# Tuning a helical minibinder against an FHA domain

The target is an FHA domain-containing protein from Actinomycetota, and the sequence used here may be just one domain of it. FHA domains are best known for recognizing phosphothreonine in other proteins.

The site is built mostly from loops, with a few residues on strands. It mixes positively charged and polar side chains with exposed hydrophobic ones.

Target sequence: MFCTTCGQRNRDDAHFCANCGSPLHDDTTIGFTPISSEDEDEEHVHEPSSELEPGQALLVVKRGANAGSRFLIDTDVTTAGRHPESDIFLDDVTVSRRHAEFRRDDGRFSIHDAGSLNGTYVNQRRVESTELANGDELQIGKFKLTFYTGE

Starting binder, 91 residues: SYMEERLFEAKLEFQSKVEAYIEQLDLTEDERDEIMRELNGVLNSYIARLLAAGDPYAYEIFLAEEQKIYDAIVRDGKSKESVLRVLRQFQ

All structures and binding changes described here were predicted by computer, and none was checked by experiment.

At the start, binder helix 1 ran past the target's Tyr121, Asn118, Lys142 and Val93, while helix 2 reached the target's Arg97 and Leu117. Each step mutated the best design so far, and its mutations were carried forward only if the variant ranked higher.

## Step 1: F8D

Binder Phe8, on helix 1, rested against the target's Tyr121 and was replaced with aspartate. In the prediction, the F8D change seemed to hurt badly.

The variant could not be placed on the target with confidence. Aspartate is short and charged, so it probably could not replace the broad nonpolar surface that phenylalanine offered the tyrosine ring.

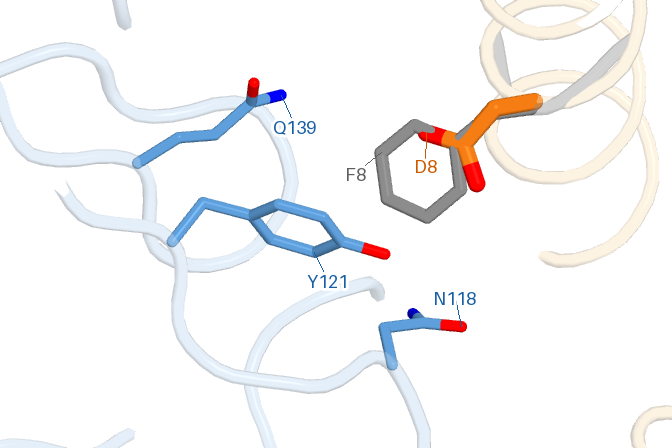
F8D laid onto the earlier pose, with the old side chain in gray, the new one in orange and target residues Asn118, Tyr121 and Gln139 in blue. The close-ups each come from a single predicted structure, whose polar contacts are dashed; the discussion ignores those that don't recur across predictions.

## Step 2: R6L

Binder Arg6, on helix 1, had no lasting contact with the target and became leucine. After R6L, the binder was predicted to bind tighter, and the mutation was kept.

Leu6 made no lasting contact either, but binder Glu9 gained a hydrogen bond to target Gln139. Leucine may have helped settle the helix, though the contacts offer no direct explanation.

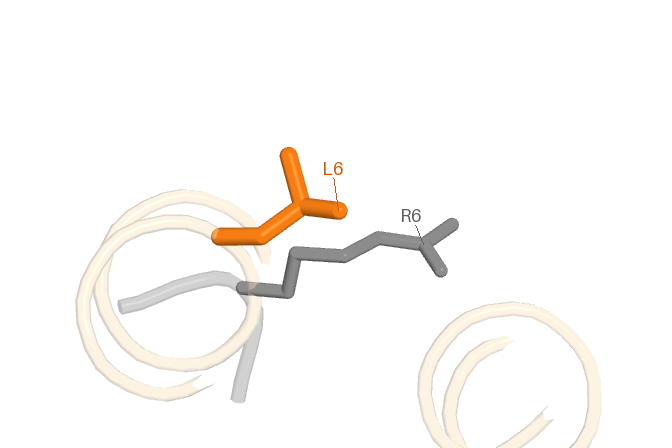
R6L, with no target residue near enough to be drawn.

## Step 3: N40F

On helix 2, binder Asn40 lay against target Leu117 and hydrogen-bonded to its backbone. With N40F, predicted binding came out far weaker than for the best design so far.

No reliable complex emerged. A phenylalanine side chain cannot make that hydrogen bond, and its ring may be too bulky so close to the target's main chain.

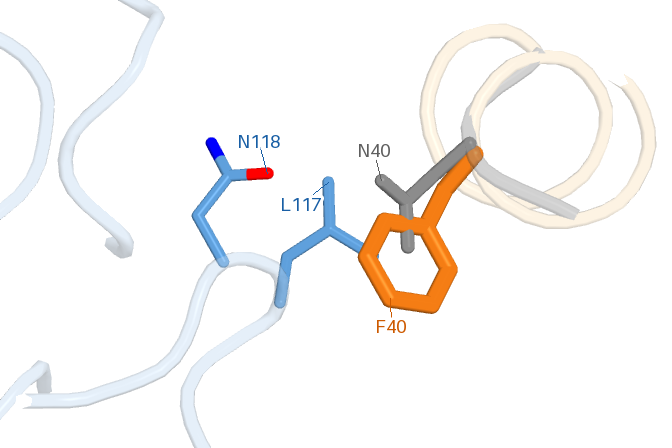
N40F laid onto the earlier pose, beside target Leu117 and Asn118.

## Step 4: L12H+N40D

Binder Leu12, on helix 1, nestled among target Thr94, Asn118 and Lys142. It became histidine, while binder Asn40, the partner of target Leu117, became aspartate. The pair seemed to do great harm to modelled binding.

The binder's position became uncertain. Histidine brings polarity to a packed spot, and aspartate lacks asparagine's hydrogen-bond donor, so either could have been responsible.

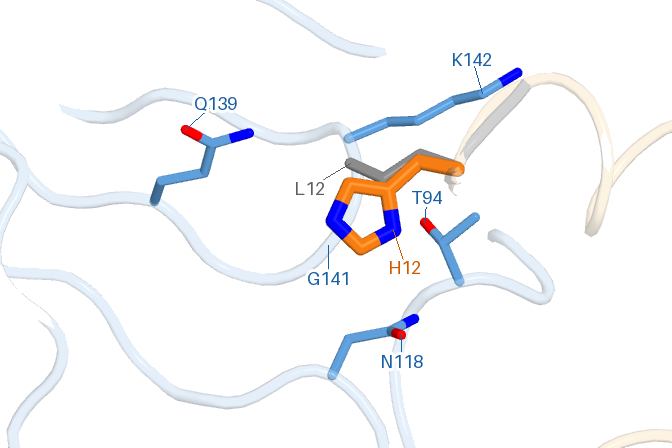
L12H laid onto the earlier pose, among target Thr94, Asn118, Gln139, Gly141 and Lys142.

## Step 5: K11H

Binder Lys11, on helix 1, hydrogen-bonded to target Asn118 and was swapped for histidine. After K11H, the binder was expected to bind much more loosely.

His11 made no consistent contact, and binder Asn40 switched its hydrogen bond from the backbone of target Leu117 to target Asn118. Histidine probably lacked lysine's reach, with consequences for the neighboring bonds.

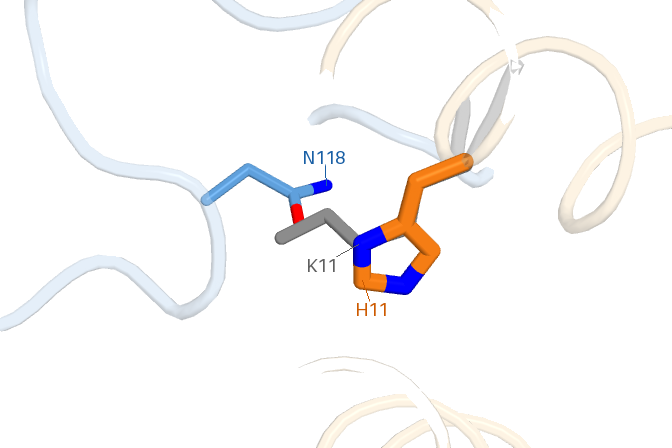
K11H beside target Asn118.

## Step 6: E9W+L12W+N40M

Binder Glu9, on helix 1, formed a salt bridge with target Arg63 and a hydrogen bond with target Gln139. It became tryptophan, as did the closely packed binder Leu12, while methionine replaced binder Asn40 beside target Leu117. With all three, computed binding came out far weaker.

There was no trustworthy pose to inspect. Two large rings may have crowded the interface just as polar bonds were removed, but the effects cannot be separated.

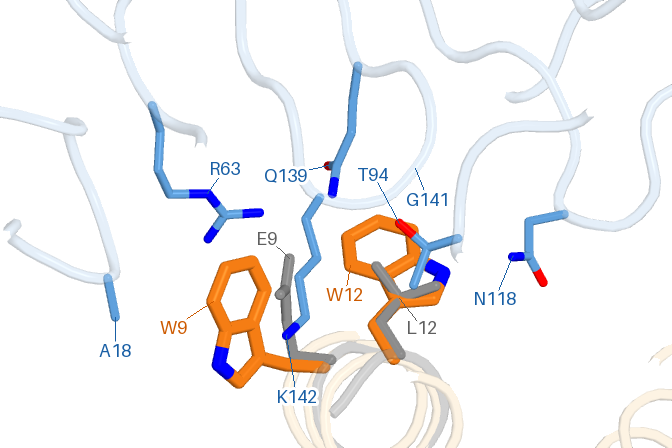
L12W and E9W laid onto the earlier pose, with target residues including Arg63, Thr94, Gln139 and Lys142.

## Step 7: L12H

Here histidine alone replaced binder Leu12, between target Thr94, Asn118 and Lys142. The L12H change seemed to hurt predicted binding severely.

Again the binder found no convincing placement. This mutation was therefore enough to produce a loss like that of step 4, leaving the effect of N40D unknown. A flat, polar ring probably fits this spot less well than a branched hydrocarbon.

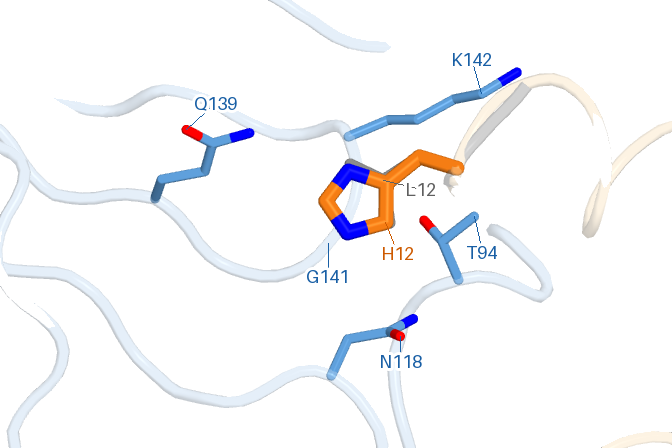
L12H alone laid onto the earlier pose, among target Thr94, Asn118, Gln139, Gly141 and Lys142.

## Step 8: E19Y+R37E

Binder Glu19, on helix 1, touched target Val93, and binder Arg37, on helix 2, only grazed target Leu117. After E19Y+R37E, the binder was predicted to bind tighter, and both mutations went forward.

Tyr19 kept the valine contact, and Glu37 settled against the leucine. An aromatic ring plausibly suits valine better than a carboxylate does, although either mutation could have supplied the gain.

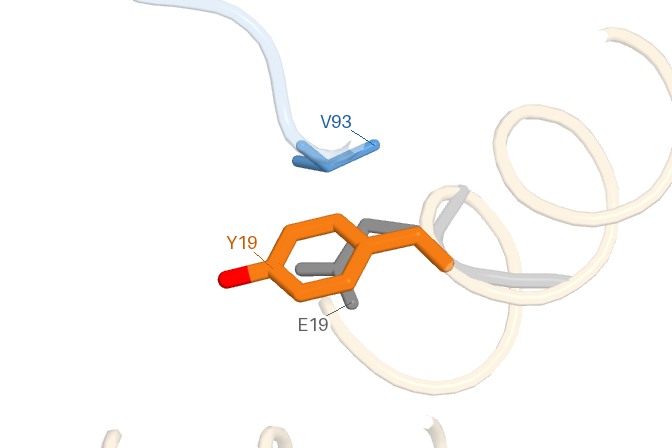
E19Y beside target Val93, with the old binder laid onto the new pose.

## Step 9: Y19R+D33A

Binder Tyr19, against target Val93, became arginine. Binder Asp33, on helix 2, formed salt bridges with target Arg82 and Arg97 and became alanine. With this pair, modelled binding came out far weaker than for the best design so far.

Arg19 still touched the valine, but Ala33 held nothing and the binder moved. Binder Glu29 and Asp30 also lost contacts with those arginines. Disruption of this charged cluster is a likely cause, though the added positive charge at position 19 may have contributed.

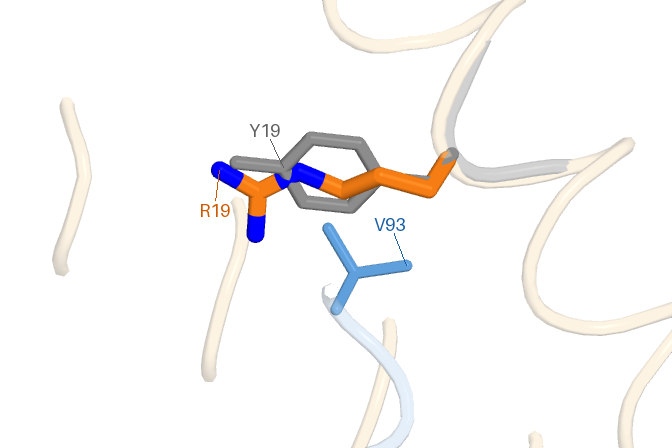
Y19R beside target Val93, with the old binder laid onto the new pose.

## Step 10: S16L+N40M

Binder Ser16, on helix 1, hydrogen-bonded to target Lys142, as binder Asn40 did to the backbone of target Leu117. Changing them to leucine and methionine seemed to hurt greatly in the prediction.

Leu16 leaned on target Thr94 and Lys142, and Met40 on Leu117, but both hydrogen bonds were gone. In the altered pose, binder Gln15 met target Thr94, while binder Glu9 lost its bond to target Gln139. Nonpolar contact apparently did not make up for the missing polar bonds.

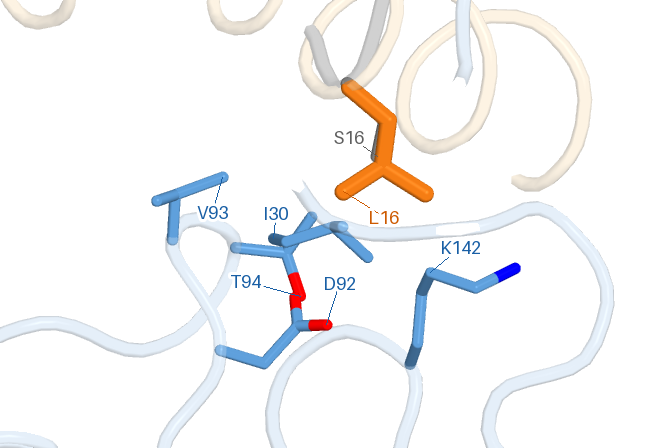
S16L near target residues including Val93, Thr94 and Lys142, with the old binder laid onto the new pose.

## Step 11: F8W

Binder Phe8, against target Tyr121, was enlarged to tryptophan. After F8W, the binder was expected to bind far more loosely.

Trp8 touched target Asn118 as well as Tyr121, while binder Glu9 lost its hydrogen bond to target Gln139. The larger ring may have disturbed its polar neighbors, a reminder that touching more of a target need not mean fitting it better.

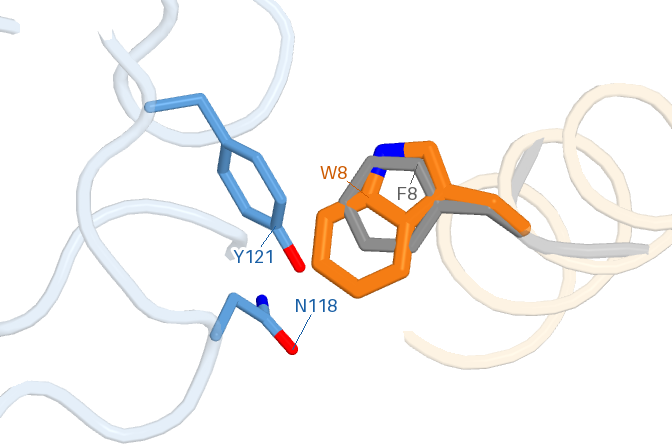
F8W beside target Asn118 and Tyr121, with the old binder laid onto the new pose.

## Step 12: D33E+E37R+N44E

On binder helix 2, Asp33, paired with target Arg82 and Arg97, was lengthened to glutamate. Binder Glu37, against target Leu117, returned to arginine, and binder Asn44, which had no regular partner, became glutamate. With these mutations, predicted binding came out stronger, making this the best design so far.

Glu33 kept the salt bridges, Arg37 lay against the leucine, and Glu44 formed a new salt bridge with target Arg126. The binder shifted, bringing its Leu12 against target Gly141 and its Ala20 against target Phe16. The new charge pair is an appealing explanation, but it was not tested alone.

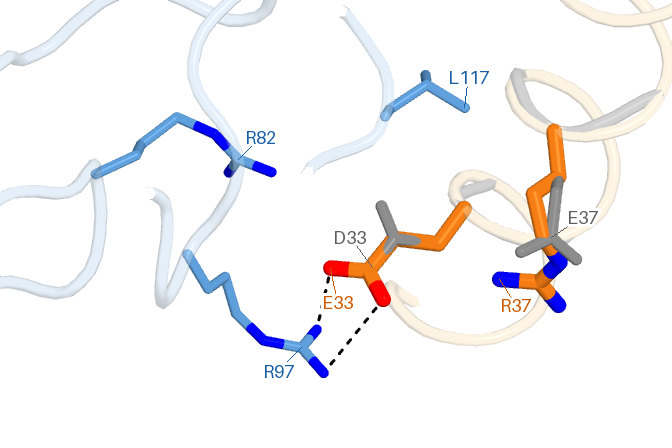
D33E and E37R with target Arg82, Arg97 and Leu117, the old binder laid onto the new pose.

## Step 13: F8S

Binder Phe8, now touching target Gln139 as well as Tyr121, was cut down to serine. The F8S change seemed to cost a great deal of computed binding.

Ser8 had no stable contact, and the recently gained contacts with target Gly141, Phe16 and Arg126 disappeared. Serine probably left a gap that loosened the wider interface.

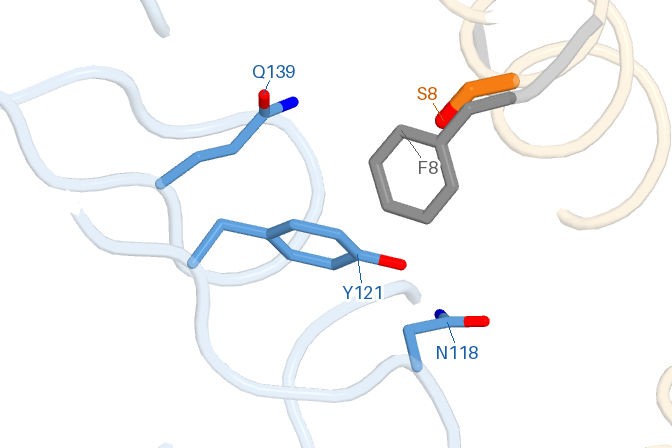
F8S with target Asn118, Tyr121 and Gln139.

## Step 14: F8L

Leucine was next to replace binder Phe8 beside target Tyr121 and Gln139. After F8L, the binder was predicted to bind about as before, so phenylalanine stayed.

Leu8 retained the tyrosine contact, although the pose moved and binder Ala20 left target Phe16. Taken with aspartate, tryptophan and serine, this suggests that position 8 needs a medium-to-large hydrophobic side chain, smaller than tryptophan and not necessarily aromatic.

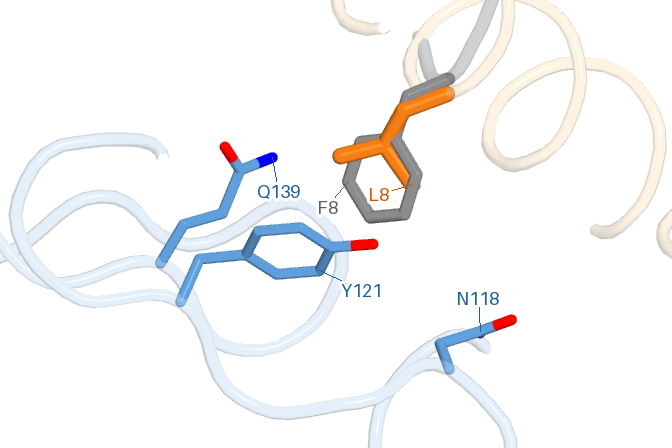
F8L with target Asn118, Tyr121 and Gln139.

## Step 15: L12E+A20M

Binder Leu12, surrounded by target Thr94, Asn118, Gly141 and Lys142, became glutamate. Further along helix 1, Ala20, against target Phe16, became methionine. With both, modelled binding came out much weaker.

No dependable pose was found. Burying a carboxylate is probably costly even near a lysine, though methionine might also have crowded the target's phenylalanine.

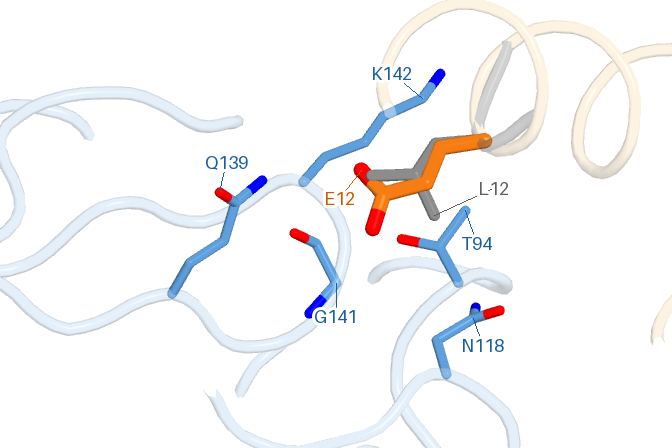
L12E laid onto the earlier pose, among target Thr94, Asn118, Gln139, Gly141 and Lys142.

## Step 16: L12D+E33K+E44K

Aspartate replaced binder Leu12 in that same niche. Lysines replaced binder Glu33, paired with target Arg82 and Arg97, and binder Glu44, paired with target Arg126. In the prediction, the combination seemed highly damaging.

The complex could not be modelled confidently. Each mutation is a plausible cause, since one put charge into a packed position and the others set positive charges opposite arginines.

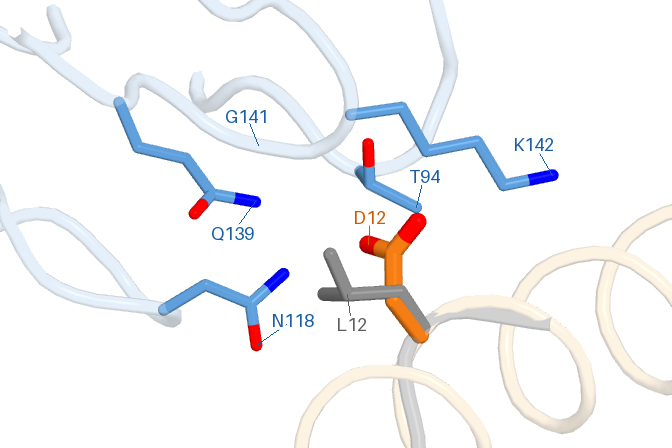
L12D laid onto the earlier pose, among target Thr94, Asn118, Gln139, Gly141 and Lys142.

## Step 17: Y21F+E33D

Binder Tyr21, on helix 1, just brushed target Ala18 and became phenylalanine. Binder Glu33, bridging target Arg82 and Arg97, went back to aspartate. Afterward, the binder was expected to bind much as before, and neither mutation was kept.

Asp33 preserved the salt bridges, Phe21 had no persistent contact, and binder Ala20 lost touch with target Phe16. Charge probably matters more than length at position 33.

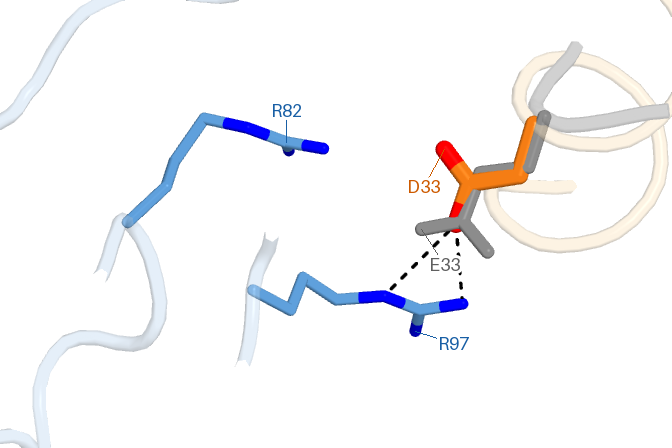
E33D with target Arg82 and Arg97.

## Step 18: E5Q+S16T

On binder helix 1, Glu5 hydrogen-bonded to target Gln124, while Ser16 touched target Phe16 and hydrogen-bonded to target Lys142. With E5Q+S16T, predicted binding came out about equal to the best design so far, which stayed unchanged.

Gln5 and Thr16 kept those hydrogen bonds, which may explain the tolerance. The binder moved, its positions 16 and 20 leaving target Phe16 and its Glu33 settling against target Arg97.

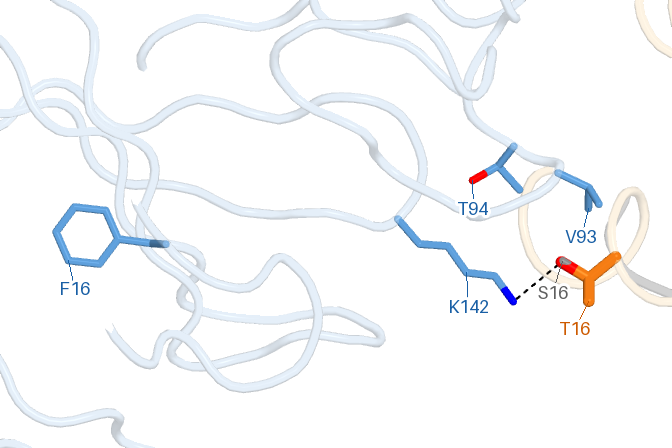
S16T with target Phe16, Val93, Thr94 and Lys142.

## The resulting design

The best design overall came from step 12 and ranked far above the start in predicted binding. It carried R6L+E19Y+D33E+N44E, with position 37 back at its original arginine.

Final binder: SYMEELLFEAKLEFQSKVYAYIEQLDLTEDEREEIMRELNGVLESYIARLLAAGDPYAYEIFLAEEQKIYDAIVRDGKSKESVLRVLRQFQ

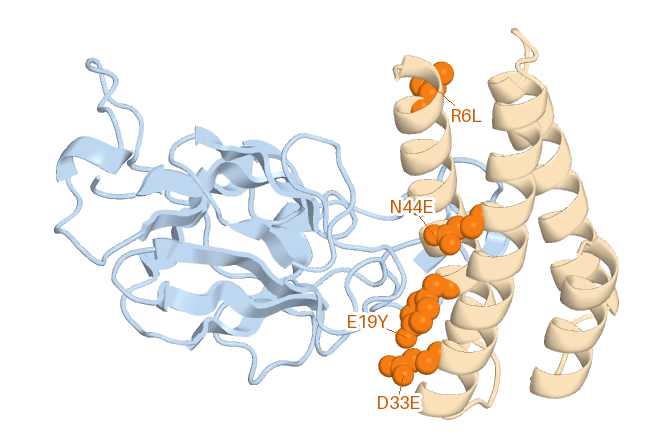
The whole final complex, with the target in pale blue, the binder in pale orange and side chains that differ from the start as orange spheres.

## What this target wants from a binder

The predictions favor hydrophobic anchors of the proper size on binder helix 1: phenylalanine or leucine at position 8 against target Tyr121, and leucine at 12 among target Thr94, Asn118, Gly141 and Lys142. Leucine at 6 helped without a lasting target contact, and tyrosine at 19, against target Val93, was part of a favored pair.

Around those anchors, they favor hydrogen bonds from binder Lys11 to target Asn118, from serine or threonine at 16 to target Lys142, and from binder Asn40 to the backbone of target Leu117. They also favor acids facing the target's arginines, with binder Glu9 opposite Arg63, binder Glu29, Asp30 and either acid at 33 opposite Arg82 and Arg97, and binder Glu44 opposite Arg126.

The predictions argue against small polar residues or tryptophan at binder position 8, histidine at 11 or 12, and phenylalanine at 40. Acids or tryptophan at 12, leucine at 16, methionine at 40 and loss of the negative charge at 33 or 44 also look risky, though these appeared only alongside other mutations.